Designing a minibinder for UPF0235 protein HKL83_03640

The surface covered by the binder was a stretch of strands and neighboring loops on UPF0235 protein HKL83_03640, from an Acidimicrobiaceae bacterium. The binder, 65 residues long, met it with two helices. All structures and binding effects described here were computed, and none has been checked by experiment.

Target sequence: MQDNSFLKPDGDRLKVYVLVKPSSRRTEVKGVRDERLEVALTAPAKENKANEQLISFLSDSLDVPKSAITVLLGHHARKKTVGIGPVNDPQGVARKLGELADRWSLGGLPG

Starting binder sequence: HFSKEFRETLQEFIYTTEDFKANTIELYNFVFVQGNEELAEMQVEELGRLANELVEMAKKLKELA

This is the structural model for those sequences.
């Protein structure tokens, strides 16, 4: 069984445990750290723009509407719990999340 | 004077304390304003995780001091 400690399925919904790294050069997934998906955002940590940027990034990356993505916990914190759903294919969305988390290991720079 | 590791741990400790406070304020809102039992229970679990992190960082600061 694949260890996707940063996500928890819940019927037609998913919970995603996220650690935001604010004020980064670009928006990207950094990997998994301490059972959280580490997501770099260009927005500053103290503004609601970080939440909006996170939602937009996940919407684009997972091909789900923004309305299906909600910050459930940690609205003003770096460590957030994000709800995704209801969606038609929650296991497909979970797979895309696993692929995003794995990108840093697959895309390692030569040399 | 303090090591690089001590300083980095202290920075993370401060940030995690801020997260803890923000999550506690959210819990108050779930309980007393919204009456949202599901989110309140979820928030309590997250506060437990943050509390454990704070304890471990405090231990690490003591070891590094």
């Amino acid at each position: 069984m694949q260890d996707n400690s940063f996500l928890k399925p819940d019927g037609d919904r998913l919970k995603v445990y996220v650690l935001v790294k604010p004020s980064s050069r670009r928006t990207e997934v950094k990997g998994v750290r301490d059972e959280r998906l580490e997501v770099a955002l260009t927005a500053p940590a103290k503004e609601n723009k970080a939440n909006e940027q996170l939602i937009s990034f996940l919407s684009d990356s997972l091909d789900v509407p923004k309305s299906a993505i909600t910050v459930l916990l940690g609205h003003h914190a770096r460590k957030k719990t994000v709800g995704i759903g209801p969606v038609n294919d929650p296991q497909g969305v979970a797979r895309k999340l696993g692929e995003l988390a794995d990108r840093w290991s697959l895309g390692g720079l030569p040399g | 004077h303090f090591s690089k590791e001590f300083r980095e741990t202290l920075q993370e400790f401060i940030y995690t304390t801020e997260d803890f406070k923000a999550n506690t304020i959210e819990l108050y809102n779930f309980v007393f304003v919204q009456g949202n039992e599901e989110l309140a229970e979820m928030q309590v679990e997250e506060l437990g995780r943050l509390a454990n992190e704070l304890v471990e960082m405090a231990k690490k600061l003591k070891e590094l001091a």

The binder's first helix lay along the target's Gly74 to Arg78 loop, while its second crossed strands bearing Lys15, Tyr17 and Arg36. Both reached the target's Leu73 and Lys79. Each candidate carried one mutation and was compared with the parent sequence, meaning the best design up to that point.

Thr16Asp, in the first helix, gave a large predicted gain. Threonine had only grazed the target's Arg78 and Lys79, whereas aspartate formed salt bridges with them, so the added negative charge probably explained the result. The binder's Leu50 also settled against Lys79, while its Glu12 let go of that lysine and its Leu39 left the target's Leu72. This candidate became the parent sequence.

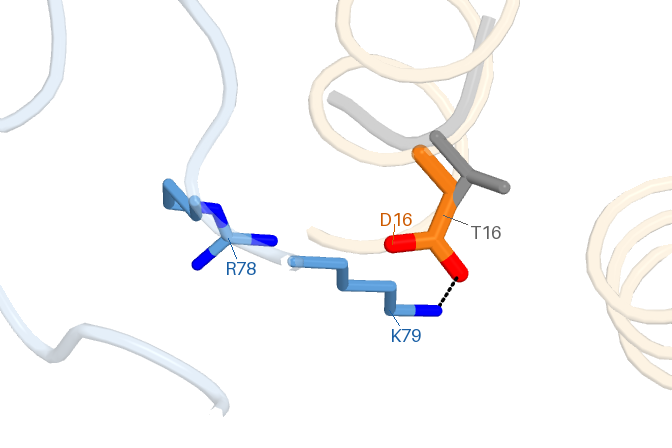
Thr16Asp beside the target's Arg78 and Lys79, with the old side chain in gray, the new one in orange and target residues in blue. In every panel, a dashed line is a polar contact in that particular model; the description keeps to bonds found in a majority of the models.

Glu26Phe, further along that helix, made predicted affinity far lower and was dropped. The glutamate had rested on the target's Leu73 and hydrogen-bonded to the backbone of Gly74 and His75, as well as to the histidine itself. Phenylalanine's ring cannot replace those bonds. The candidate had no reliable modeled placement, so its new contacts were unknown.

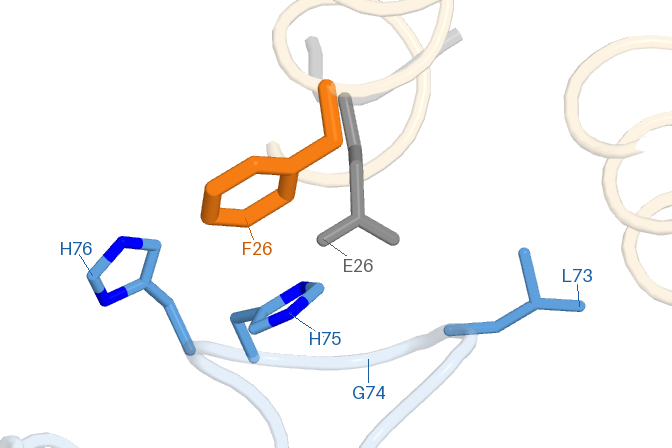
Glu26Phe overlaid on the parent's pose, near the target's Leu73, Gly74, His75 and His76.

Met42Glu, in the second helix, scored far below the parent sequence. Methionine had lain against the target's Lys15, Leu72 and Leu73. Glutamate kept touching Lys15 and made a salt bridge with it, but lost the leucines. The charge pair apparently could not repay the lost hydrophobic contact, and methionine stayed.

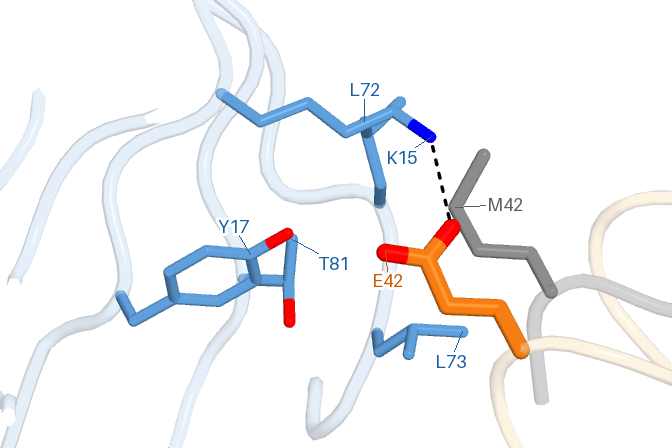
Met42Glu with the target's Lys15, Tyr17, Leu72, Leu73 and Thr81.

With Asn23Ser, in the first helix, predicted affinity was higher. Asparagine had brushed the target's Leu73, Gly74, Ala77 and Lys79, and serine made no lasting contact at all. No new interaction accounted for the gain, though a smaller residue may have eased crowding against the loop. Ser23 joined Asp16 in the parent sequence.

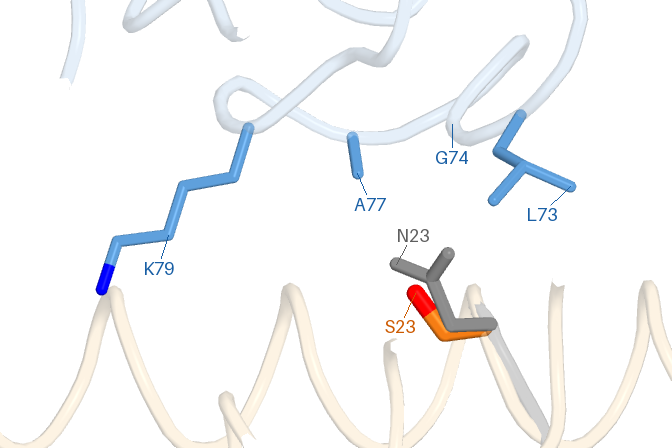
Asn23Ser near the target's Leu73, Gly74, Ala77 and Lys79.

Glu53Asp brought a predicted loss and was not kept. Either acid at this second-helix position formed salt bridges with the target's Arg36 and Lys79, so the contacts did not explain the difference. Aspartate's shorter reach, or its weaker preference for helices, might have contributed.

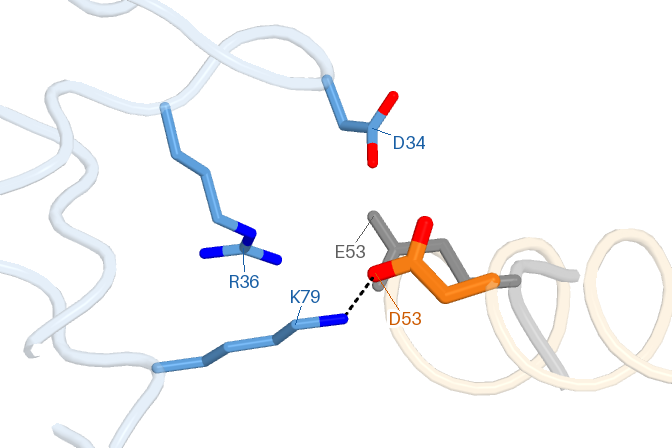
Glu53Asp with the target's Asp34, Arg36 and Lys79.

Asp19Tyr, in the first helix, was rejected after a large predicted loss. Aspartate had sat against the target's Ala77 and Arg78, with a salt bridge to the arginine and a hydrogen bond to its backbone. Tyrosine touched Gly74 and Ala77 but gave up Arg78. The binder's Glu26 also lost its contact with Leu73 and its backbone bonds to the loop, suggesting that the disturbance spread along the helix. A new salt bridge from the binder's Glu45 to the target's Lys15 did not appear to compensate.

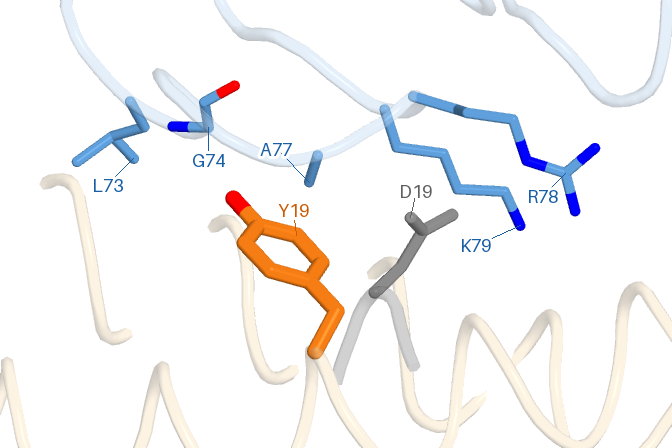
Asp19Tyr with the target's Leu73, Gly74, Ala77, Arg78 and Lys79.

For Arg49Ile, in the second helix, predicted affinity was much lower. Arginine had leaned on the target's Tyr17 and hydrogen-bonded to the backbone of its Glu35, despite lying near the like charge of its Arg36. Isoleucine held no stable contact, and the binder's Leu50 came away from Lys79. Arginine's interactions seemed to outweigh any repulsion, and it was retained.

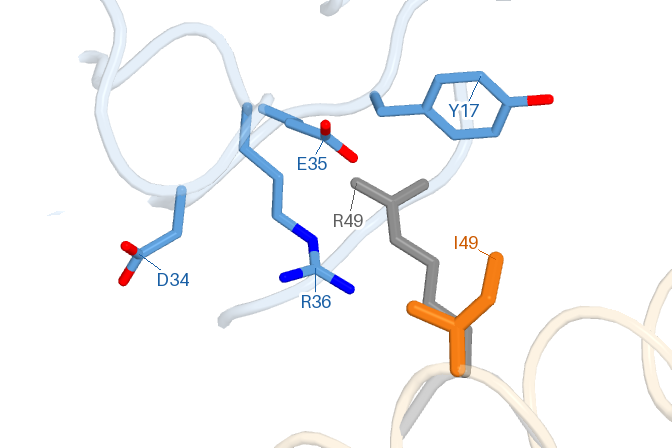
Arg49Ile near the target's Tyr17, Asp34, Glu35 and Arg36.

Asp16Thr, which restored the original residue with Ser23 now present, scored well below the parent sequence. The salt bridges to the target's Arg78 and Lys79 gave way to a hydrogen bond with Lys79. The binder's Glu12 paired with that lysine again, and its Glu46 lost touch with the target's Leu73. Asp16 stayed, its charge now appearing useful in both backgrounds.

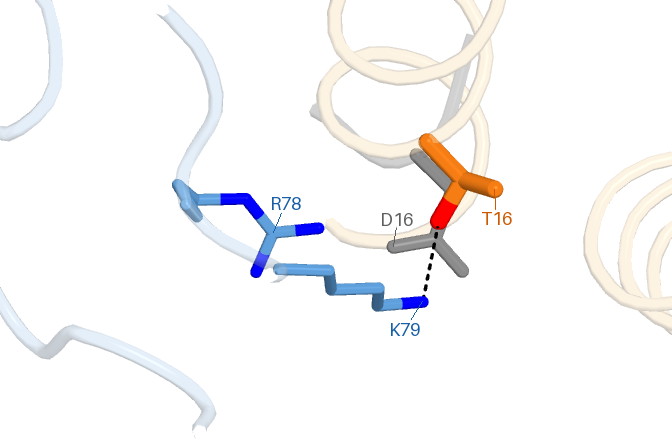
Asp16Thr beside the target's Arg78 and Lys79.

Gln43Glu, in the second helix, lowered predicted affinity and was set aside. Both side chains lay on the target's Leu73, and the binder's Asp19 even picked up a contact with Lys79, so the contacts offered no clear cause. Possibly a charge next to leucine cost more to strip of water than a neutral amide did.

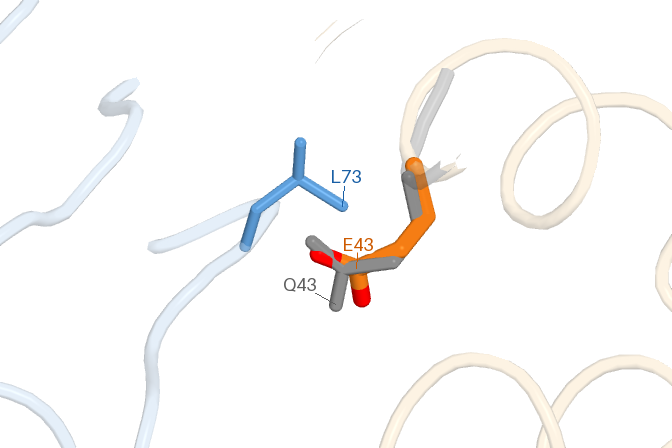
Gln43Glu against the target's Leu73.

Glu26Tyr led to a large predicted loss and was discarded. As with phenylalanine, the complex could not be modeled with confidence. Tyrosine's hydroxyl can form hydrogen bonds, but on a bulky ring it was probably no substitute for the carboxylate that had engaged the target's Gly74 and His75.

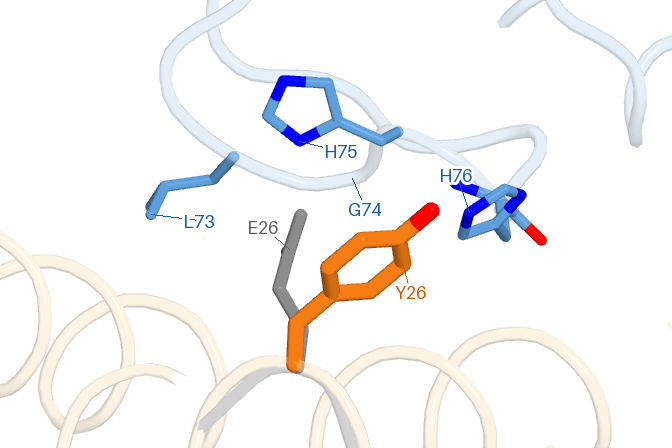
Glu26Tyr superimposed on the parent's pose, with the target's Leu73, Gly74, His75 and His76.

Asp19Gln scored below the parent sequence, which kept its aspartate. Glutamine touched the target's Ala77 and Lys79 and bonded to the Lys79 backbone, but it lost Arg78. The binder's Arg49 gained a salt bridge to the target's Glu35, while its Glu26 again lost Leu73 and the loop backbone. Together with the tyrosine result, this suggested that Asp19 helped position the first helix against the loop.

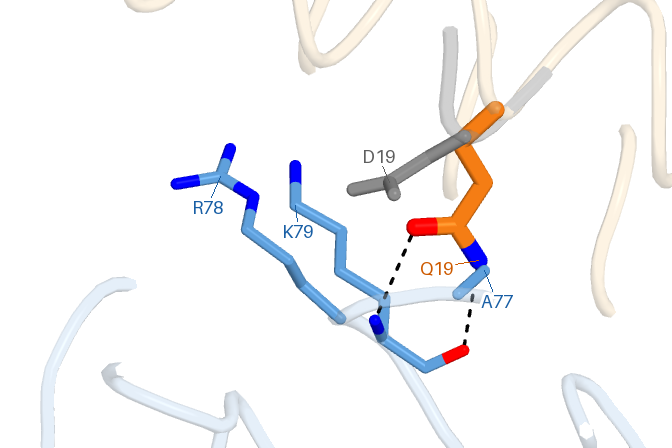
Asp19Gln with the target's Ala77, Arg78 and Lys79.

Arg49Lys left predicted affinity far lower and was not adopted. Although still positive, lysine kept neither the contact with the target's Tyr17 nor the bond to the Glu35 backbone, and the binder's Glu46 slipped off Leu73. This pointed to arginine's flat, hydrogen-bonding guanidinium group as more important than charge alone.

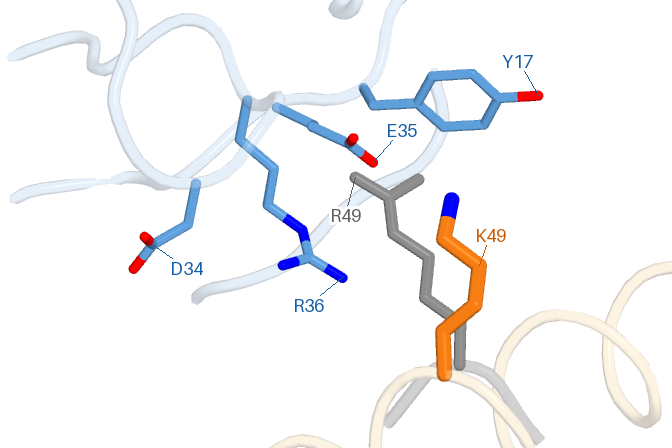
Arg49Lys near the target's Tyr17, Asp34, Glu35 and Arg36.

Glu26Lys fell far below the parent sequence in predicted affinity, so glutamate remained. Once more, no dependable binding pose emerged. Backbone NH groups favor a hydrogen-bond acceptor, which lysine's ammonium group is not. Like both aromatic replacements, it lacked the carboxylate that seemed to secure the target's Gly74 and His75.

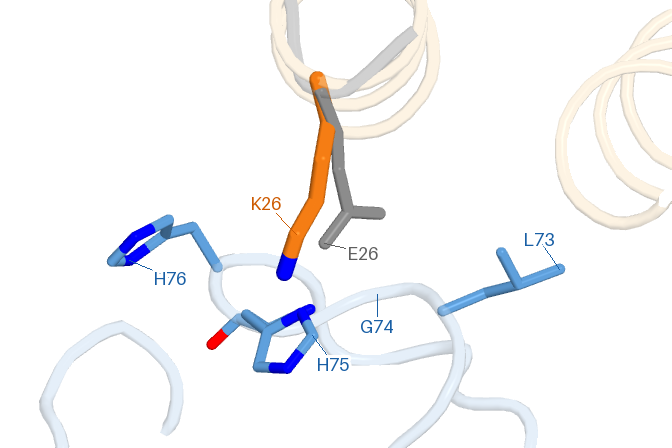
Glu26Lys placed on the parent's pose, by the target's Leu73, Gly74, His75 and His76.

Leu50Ala, in the second helix, produced a large predicted loss and was abandoned. Leucine had pressed against the target's Lys79, which alanine no longer steadily reached. The neighboring binder residue Arg49 also lost the target's Tyr17. A longer side chain here probably helped seat this part of the helix.

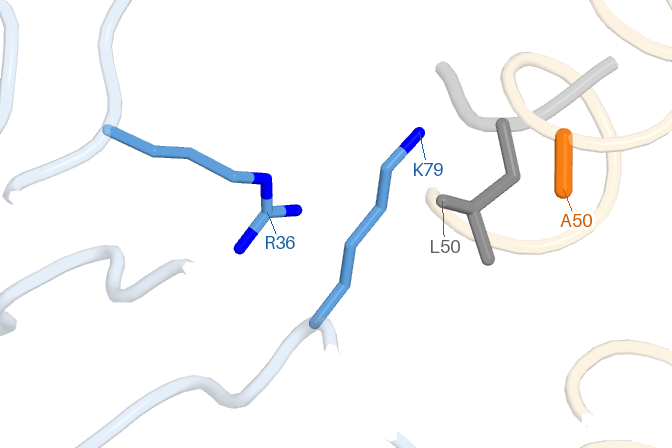
Leu50Ala with the target's Arg36 and Lys79.

Predicted affinity was also far lower with Arg49Tyr, leaving the parent sequence unchanged. Tyrosine found no persistent partner, so the contacts with the target's Tyr17 and Glu35 backbone disappeared. Hydrophobic, positive and aromatic replacements had now all lost them, suggesting a specific fit for arginine.

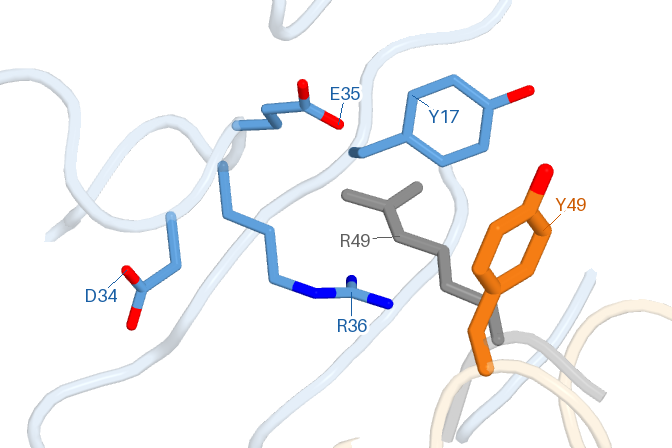
Arg49Tyr near the target's Tyr17, Asp34, Glu35 and Arg36.

Leu50Gln gave a predicted gain and became the parent sequence. Glutamine preserved leucine's contact with the target's Lys79, and the binder's Asp19 came against that lysine too. Unlike alanine, glutamine had the length to reach, and its polar tip may have suited the charged surroundings better than leucine did, although no new hydrogen bond appeared.

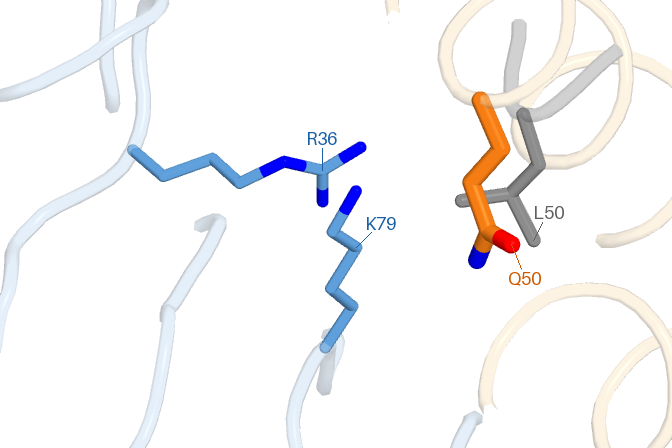
Leu50Gln with the target's Arg36 and Lys79.

The best design overall combined Thr16Asp, Asn23Ser and Leu50Gln. Its predicted affinity was far higher than that of the starting binder, and its interface was modeled with confidence.

Final binder sequence: HFSKEFRETLQEFIYDTEDFKASTIELYNFVFVQGNEELAEMQVEELGRQANELVEMAKKLKELA

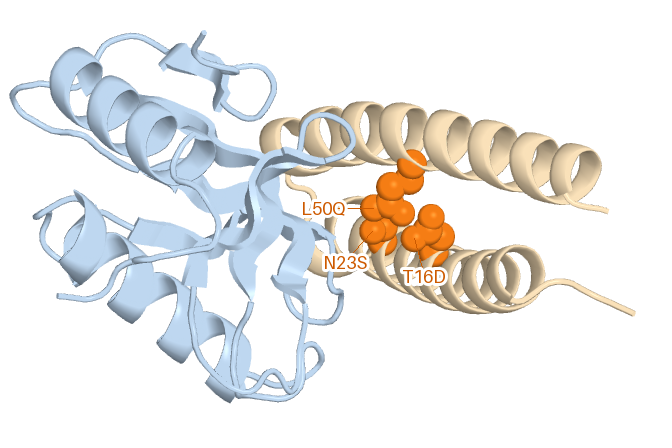
The whole final complex, with the target in pale blue, the binder in pale orange and side chains that differ from the start as orange spheres.

The predictions favored a binder with acids facing the target's basic residues: Asp16 and Asp19 toward Arg78 and Lys79, and Glu53, in preference to aspartate, toward Arg36 and Lys79. They also favored Glu26 on the Gly74 and His75 backbone, hydrophobic Met42 over Leu72 and Leu73, and neutral Gln43 beside Leu73. On the binder's second helix, position 49 did best with arginine against the target's Tyr17, and position 50 with a long polar side chain against Lys79. Position 23 on the first helix preferred the smaller serine. The binder's Glu12, Tyr15, Glu18, Phe30 and Glu46 also made contacts in the final model but were never varied.

By the same predictions, the changes to avoid were removing the acids at binder positions 16, 19 or 26, replacing Arg49 even with lysine, and trimming position 50 to alanine. Added negative charge was favored where it met the target's Arg78 and Lys79, but not at binder positions 42 and 43, which covered the target's leucine patch.